# Fitting an antibody to ribosomal protein bS16

A lone methionine sat in a loop between the two helices of the binding site, with glutamates on one helix and a small hydrophobic patch on the other. The target was bacterial small ribosomal subunit protein bS16, and the binder was an antibody Fv.

Target sequence: MSVRIRLSRLGRKKSPVYRIVVADSRCPRDGRFLDIVGAYSPRDNDQVTFKTEKLESWLQKGAMPTDTVARLIRKAKP

Starting antibody: VH: QVQLVQSGAEVKKPGASVKVSCKAFGYTLTTHAIHWVRQAPGQGLEWVGWIIPIRGLTNYAQKFQGRVTMTRDTSISTAYMELSRLRSDDTAVYYCARLELKKRALDIWGQGTMVTVSS VL: DIQMTQSPSSVSASVGDRVTIACRASESVSNRLNWYQQRPGKAPQLLIYAASNLQSGVPSRFSGSGSGTDFTLTINSLQPEDFATYYCQQSYSVQVTFGGGTKLEIK

Backbone model:
């Protein structure tokens, strides 16, 4: 069983905003989430925020970020 | 007792690379992030980056992006930091330190590894 | 990056004195501020975490306070072993930053 950290699209808007979620890799994209660890707004200057304590806890447990989320983690500044 | 033990001092010429090791004792390496912090002579502490050993995920300070590589070998409970294209201002003591997540603090530090870069 | 500014950069004091060291963050770090002590020639050691919690084995003459952007380390009744350099460090962000340090010297 693999736990992933991925984007989840919020709503059906023409200006998408994403949650950054922790999910079982076997679940559908819009299925169950284990946790929410951040938000990403590509149209708002590519702004990303993380719930840092939650994010690090899941990473230390072996959750695997997708390539997109890994890029966001590297680019995130306070 | 929990401790981090680092490899010995290194003397390098400009342009070379150095790889510092950090061996964990008394706990399982994969349960905690390892941070690397350096200190040039007479200067303050400078964060280099972290590695989360379970999956090897890394995050580096922008200053070191492209020159630093952090790895680990979980079979020998050891984390590594490699710094390439060394220059004289890389002369520093390099520390590894363990992040205790419940405290969000670096609770255990290695003894430090002096890296001297000189012609 | 969250910038951490310590003041003063150095302080001279006598055994028995009370010393206060300040740390200011460029933006709020909530209570995610740690203090480290570094004795000459030694690795840093964790002193205080989450602004005000003493690490195990740290004497009660040390205390920390503050939240948001302004933090203080206080040492009551200085002892000879307290002459060291002190660093604050924010752990609010994924990327960590340290203050510039405060060197505490014997007067």
């Amino acid at each position: 069983m693999s736990v992933r950290i991925r984007l989840s699209r919020l709503g059906r808007k023409k200006s998408p905003v994403y949650r950054i979620v922790v999910a079982d890799s076997r679940c559908p994209r819009d299925g169950r989430f284990l946790d929410i660890v951040g938000a990403y707004s590509p149209r708002d200057n590519d702004q990303v925020t993380f719930k840092t304590e939650k994010l690090e806890s899941w990473l230390q447990k072996g959750a695997m970020p997708t390539d997109t989320v890994a890029r966001l983690i590297r680019k995130a500044k306070p | 007792q929990v401790q981090l033990v680092q490899s010995g001092a290194e003397v390098k010429k400009p342009g070379a690379s150095v790889k510092v090791s950090c061996k964990a004792f008394g706990y399982t390496l994969t349960t905690h992030a390892i941070h690397w912090v350096r200190q040039a002579p007479g200067q303050g502490l400078e964060w280099v980056g972290w590695i989360i050993p379970i999956r090897g995920l890394t995050n580096y300070a922008q200053k070191f992006q492209g020159r630093v590589t952090m790895t680990r070998d979980t079979s020998i409970s050891t984390a590594y930091m490699e710094l390439s294209r060394l220059r004289s201002d890389d002369t520093a003591v390099y520390y590894c330190a363990r992040l205790e997540l419940k405290k969000r603090a670096l609770d255990i530090w290695g003894q430090g590894t002096m890296v001297t870069v000189s012609s | 990056d969250i910038q951490m500014t310590q003041s003063p950069s150095s302080v001279s004091a006598s055994v028995g004195d009370r010393v206060t060291i300040a740390c200011r963050a460029s933006e709020s770090v909530s209570n995610r501020l740690n203090w480290y002590q570094q004795r000459p020639g030694k690795a840093p050691q964790l002193l205080i975490y989450a602004a005000s919690n003493l690490q195990s084995g740290v004497p009660s003459r040390f205390s920390g306070s503050g939240s948001g952007t302004d933090f203080t380390l206080t040492i009551n009744s200085l002892q000879p072993e307290d002459f060291a350099t002190y660093y604050c460090q924010q752990s609010y962000s994924v990327q960590v930053t340290f203050g510039g340090g405060t060197k505490l010297e014997i007067k």

The structures here were predicted, and every outcome reflects a computed assessment of the interface rather than a measurement. Numbering runs sequentially along each chain. Antibody residues are marked heavy or light, and unmarked residues belong to the target. Each design was compared with the parent sequence, the best up to that point.

## 1. Heavy 59

Changing heavy N to D at position 59 was predicted to be very harmful. The asparagine had hydrogen bonded to the backbone of I73, whereas the variant could not be placed reliably. A negative charge may be unwelcome beside backbone carbonyls.

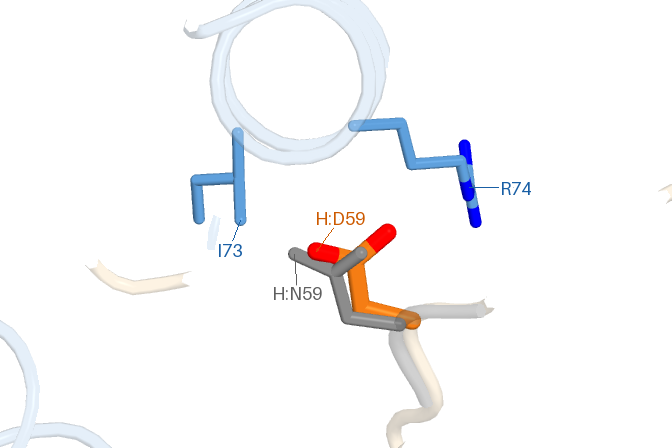
Heavy N to D at position 59 near I73 and R74, with the old side chain gray, the new one orange and target residues blue. These views use one predicted model apiece and draw its polar contacts as dashes; the discussion ignores those that don't recur across predictions.

## 2. Heavy 31 and 104, light 32

With heavy T to K at position 31, heavy R to K at position 104 and light R to H at position 32, the modelled interaction got weaker. Heavy K31 only grazed Q60, while heavy K104 kept the E56 salt bridge and added a hydrogen bond to T52. Light H32 traded the E53 salt bridge for a hydrogen bond and packing, and heavy N59 lost its bond to I73. The missing charge pair may have contributed.

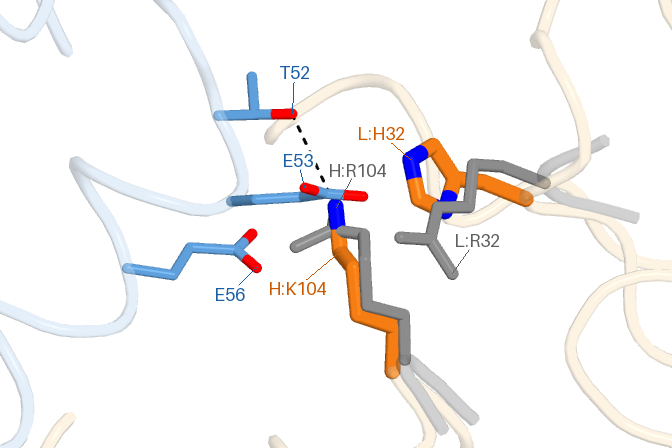
Heavy R to K at position 104 and light R to H at position 32, with T52, E53 and E56.

## 3. Light 93

Light S to L at position 93 was predicted to be harmless but offered no gain, so it was not kept. Serine had rested against P78, and leucine merely brushed T52, suggesting that the serine's contact mattered little.

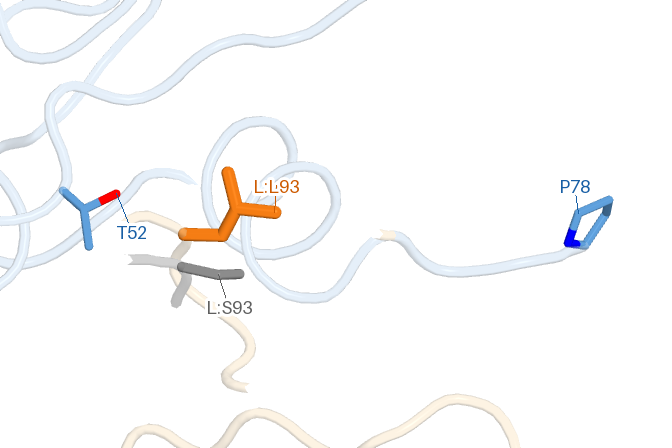
Light S to L at position 93, with T52 and P78.

## 4. Heavy 57

After heavy L to F at position 57, the antibody was predicted to bind more tightly, and it became the parent sequence. In the second heavy-chain binding loop, leucine had covered L59 and P65. The larger ring also reached A70, I73 and R74, probably filling this mostly nonpolar surface better. The backbone of heavy T58 gained a hydrogen bond to R74, although heavy N59 lost its bond to I73.

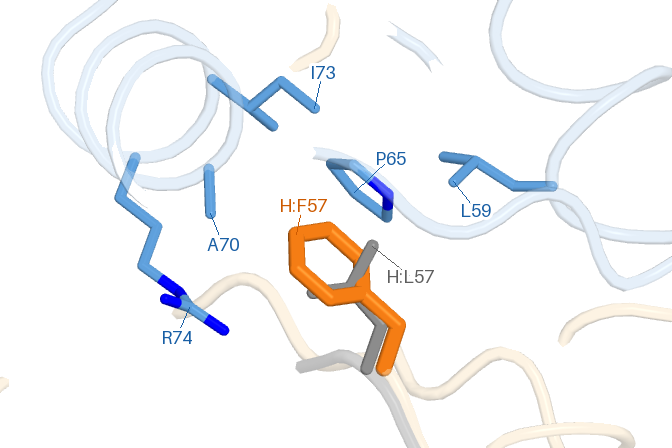
Heavy L to F at position 57, with L59, P65, A70, I73 and R74.

## 5. Heavy 31

Heavy T to Q at position 31 left predicted affinity about the same and was not carried forward. Both residues barely reached Q60.

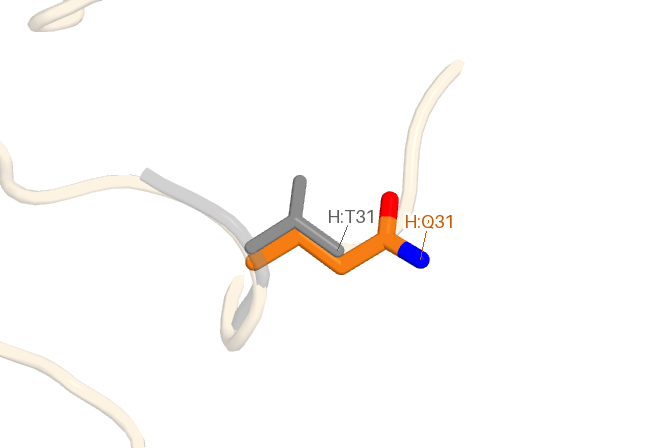
Heavy T to Q at position 31, with no target residue near enough to draw.

## 6. Heavy 57

Heavy F to W at position 57 was expected to reduce affinity sharply. Tryptophan still met L59, P65 and A70 but lost I73 and R74. The heavy T58 hydrogen bond and the packing of heavy L101 against E56 also went, though heavy R104 gained an E53 salt bridge. The double ring was probably too bulky to sit as phenylalanine had.

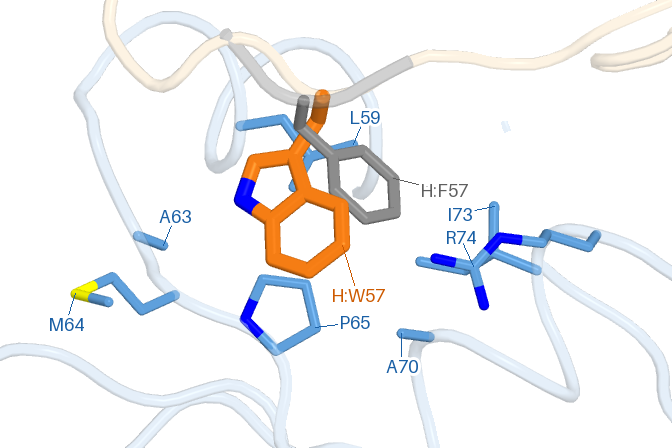
Heavy F to W at position 57, with L59, P65, A70, I73 and R74.

## 7. Heavy 52, 55 and 59

This design combined heavy I to A at position 52, R to I at position 55 and N to W at position 59, and was predicted to bind far more weakly. Heavy I52 had lain against L59 and Q60, and heavy R55 had hydrogen bonded to the G62 backbone. Alanine offers less surface and isoleucine's side chain cannot donate that bond, but without a dependable pose the cause stayed uncertain.

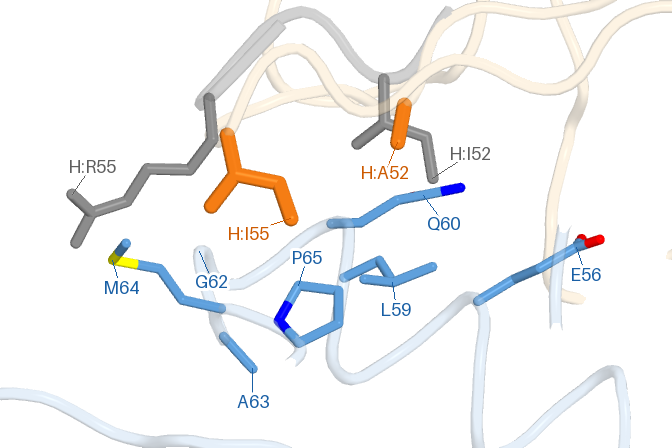
Heavy R to I at position 55 and I to A at position 52, overlaid on the parent's pose near L59, Q60, G62 and M64.

## 8. Heavy 55 and 57, light 32

Heavy R to N at position 55, heavy F to L at position 57 and light R to Y at position 32 made the modelled interaction much weaker. Heavy N55 bonded to the backbones of G62 and A63, but heavy L57 held only P65, and heavy T58 released R74. Light Y32 replaced the E53 salt bridge with a hydrogen bond. Lost packing and charge pairing plausibly outweighed any gain.

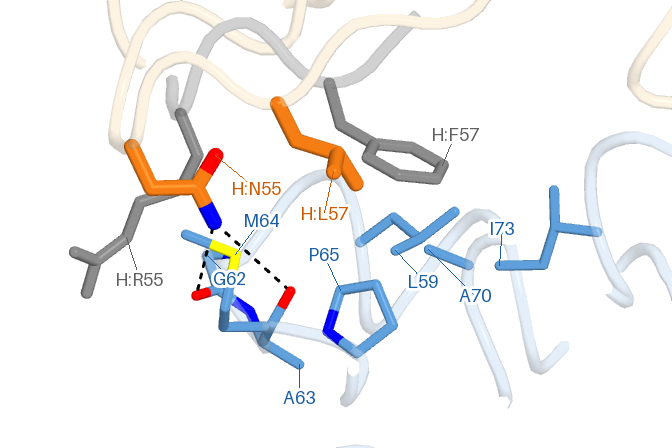
Heavy F to L at position 57 and R to N at position 55, with L59, G62, A63 and P65.

## 9. Heavy 57 and 104, light 32

Together, heavy F to L at position 57, heavy R to N at position 104 and light R to Y at position 32 were predicted to be very harmful. No trustworthy pose emerged. The edits removed the ring on the hydrophobic patch and the positive charges paired with E56 and E53, any of which could have mattered.

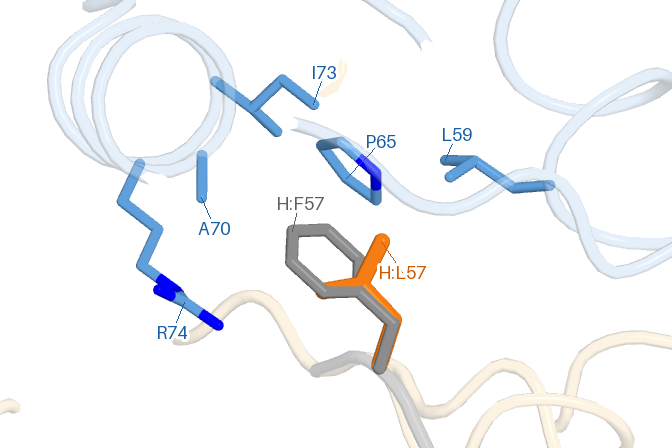
Heavy F to L at position 57, overlaid on the parent's pose near L59, P65, A70, I73 and R74.

## 10. Heavy 55 and 99, light 95

With heavy R to N at position 55, heavy L to K at position 99 and light Q to N at position 95, the modelled interaction got stronger. All three entered the parent sequence.

Heavy N55 hydrogen bonded to the backbone of A63 as well as G62, a natural role for a short amide beside a loop. Heavy K99 formed a salt bridge with E56, which leucine had hardly touched. Light N95 turned a glancing contact into hydrogen bonds to the I73 and R74 backbones. These polar gains apparently outweighed some lost packing by heavy I52 and heavy I54, though no single edit could be credited.

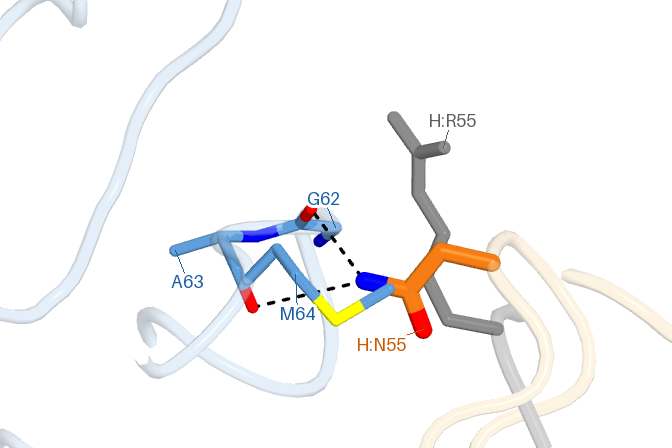
Heavy R to N at position 55, with G62, A63 and M64.

## 11. Heavy 104, light 32 and 93

A design carrying heavy R to K at position 104, light R to T at position 32 and light S to R at position 93 was predicted to bind more weakly. Heavy K104 paired with E53 instead of E56, light T32 made no lasting contact, and light R93 only skimmed P78. Poorer charge pairing with the glutamates was a plausible cause.

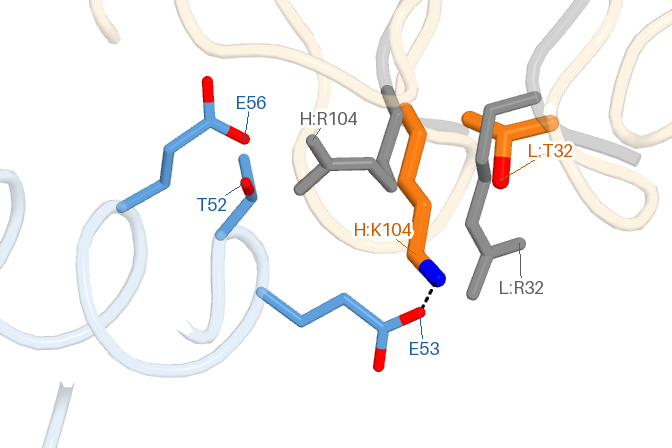
Heavy R to K at position 104 and light R to T at position 32, with T52, E53 and E56.

## 12. Heavy 30 and 59, light 93

Heavy T to S at position 30, heavy N to F at position 59 and light S to N at position 93 were together expected to enhance affinity, and this design became the parent sequence.

Heavy F59 packed against I73, R74 and K77, where asparagine had by then made only faint contact. K77 also gained a hydrogen bond with heavy Q62 and a salt bridge with light D1, both framework residues. Heavy S30 had no consistent contact, and light N93 stayed on P78. The ring, able to lie along the carbon stems of arginine and lysine, seemed the likeliest contributor, but it was not tested alone.

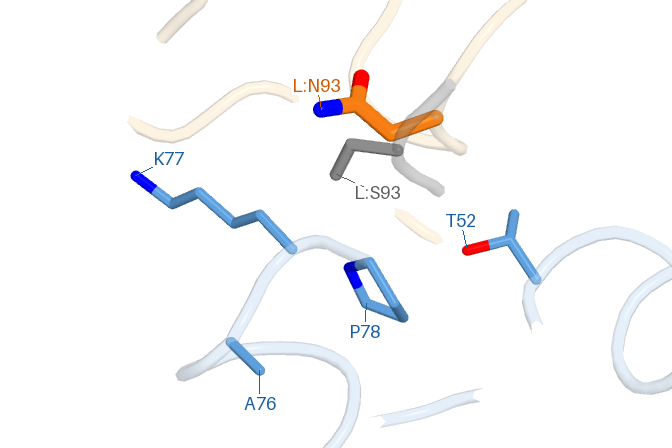
Light S to N at position 93, with T52, A76, K77 and P78.

## 13. Light 94

Light V to T at position 94 weakened the modelled interaction. Valine had touched E56, K77 and P78, while threonine kept only E56. The two are similar in shape, so exchanging a methyl for a hydroxyl probably spoiled a nonpolar fit against the target's tail.

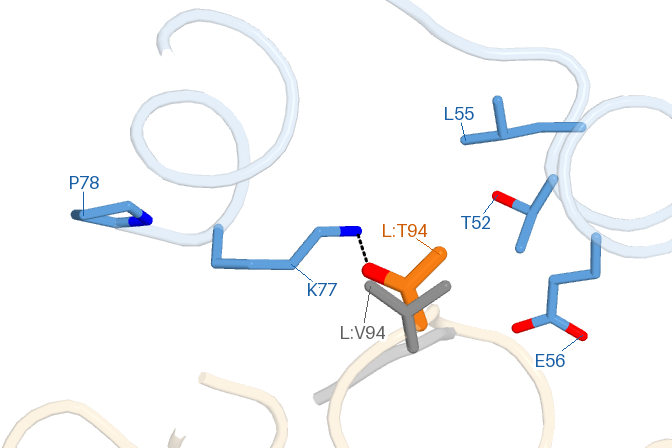
Light V to T at position 94, with E56, K77 and P78.

## 14. Heavy 54

Changing heavy I to L at position 54 was predicted to be neutral, and the parent sequence stayed. Leucine kept K61 and added G62, suggesting that either aliphatic shape could serve.

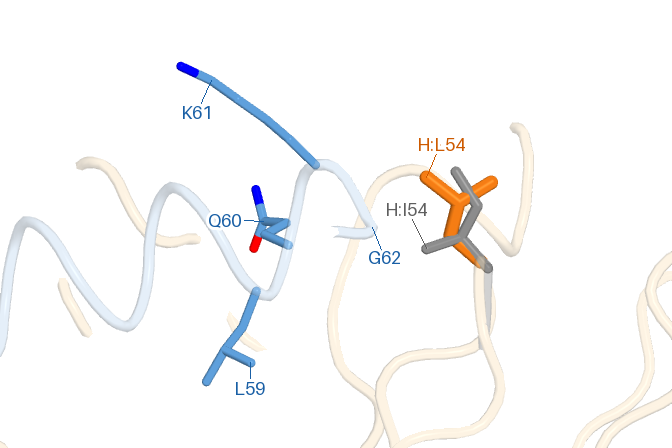
Heavy I to L at position 54, with L59, Q60, K61 and G62.

## 15. Heavy 31, 101 and 104

Heavy T to R at position 31, L to D at position 101 and R to K at position 104 were expected to reduce affinity greatly. Heavy R31 kept its backbone bond to Q60, and heavy K104 still paired with E56. Heavy D101, however, gave up leucine's packing across E56, S57 and Q60, and its charge may have been repelled by the acidic helix. The framework's links to K77 also disappeared.

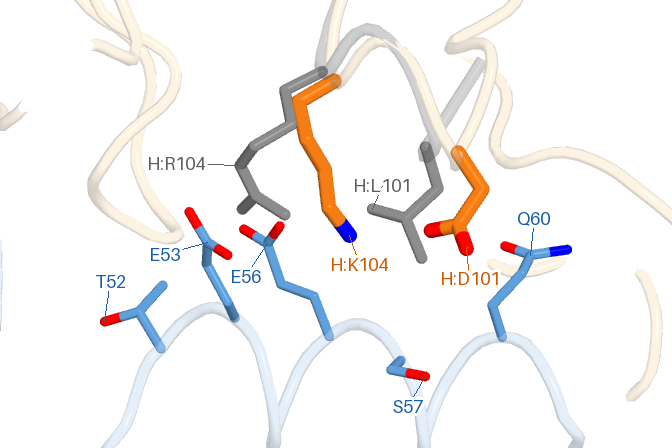
Heavy R to K at position 104 and L to D at position 101, with E53, E56, S57 and Q60.

## 16. Light 94

With light V to K at position 94, the antibody was predicted to bind more weakly. Lysine reached I73 and the A76 backbone but abandoned valine's contacts with E56, K77 and P78, and light D1 lost its salt bridge. As with threonine, a more polar side chain seemed a poorer match.

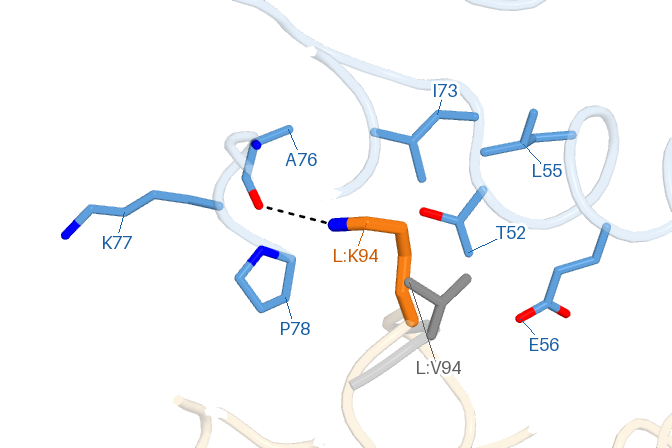
Light V to K at position 94, with E56, I73, A76, K77 and P78.

## 17. Heavy 99 and 101, light 32

After heavy K to R at position 99, heavy L to F at position 101 and light R to K at position 32, the modelled interaction got much weaker. The salt bridges to E56 and E53 survived, but heavy F101 lost Q60, heavy F57 lost L59, heavy F59 lost R74 and heavy Q62 lost K77. Extra bulk may have shifted the fit, though the contacts did not clearly explain so large a drop.

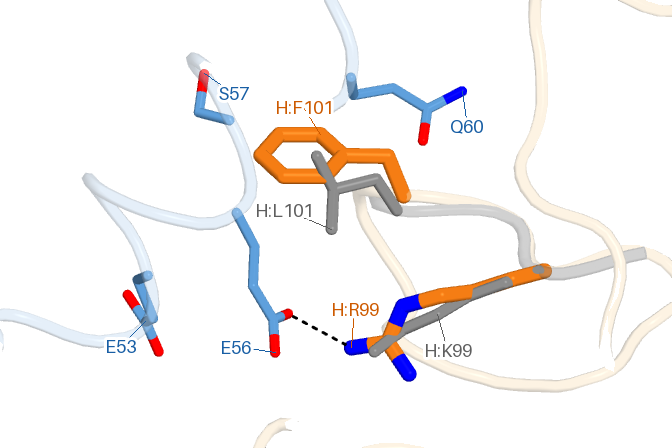
Heavy L to F at position 101 and K to R at position 99, with E53, E56, S57 and Q60.

## The resulting antibody

Design 12 was the best overall, with a confidently modelled interface, and was predicted to bind far more tightly than the starting antibody. It combined the edits of designs 4, 10 and 12.

Final sequence: VH: QVQLVQSGAEVKKPGASVKVSCKAFGYTLSTHAIHWVRQAPGQGLEWVGWIIPINGFTFYAQKFQGRVTMTRDTSISTAYMELSRLRSDDTAVYYCARKELKKRALDIWGQGTMVTVSS VL: DIQMTQSPSSVSASVGDRVTIACRASESVSNRLNWYQQRPGKAPQLLIYAASNLQSGVPSRFSGSGSGTDFTLTINSLQPEDFATYYCQQSYNVNVTFGGGTKLEIK

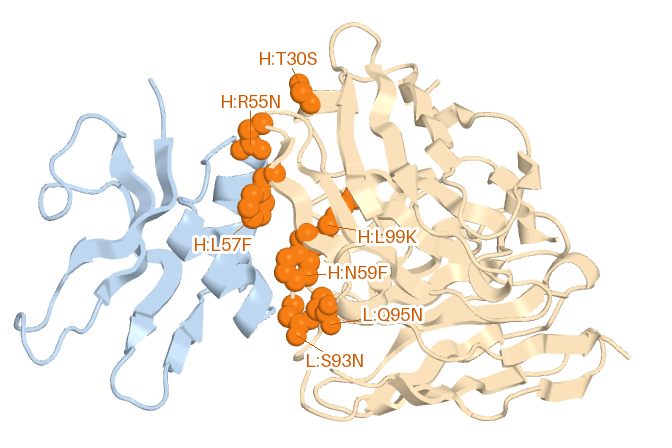
The final complex, with the target pale blue, the antibody pale orange and side chains changed from the start as orange spheres.

## What bS16 wanted from a binder

Over the surface formed by L59, M64, P65, A70 and I73, the predictions favored phenylalanine at heavy 57, where both leucine and tryptophan fared worse. Phenylalanine at heavy 59 extended the packing toward K77, and asparagine at heavy 55 bonded to the G62 and A63 backbone, although both were supported only in combination with other edits.

Along the acidic helix, the favored arrangement paired heavy K99 and heavy R104 with E56, and light R32 with E53, while heavy L101 lay across the helix face. At the tail, compact nonpolar valine at light 94 suited K77 and P78. Heavy 31, heavy 54 and light 93 tolerated the single edits tried.

The predictions argued against aspartate at heavy 59, tryptophan at heavy 57, and threonine or lysine at light 94. Every combination that replaced heavy L101, heavy R104 or light R32 also lost ground, even when charge was preserved, so the predictions favored leaving that leucine and those arginines in place.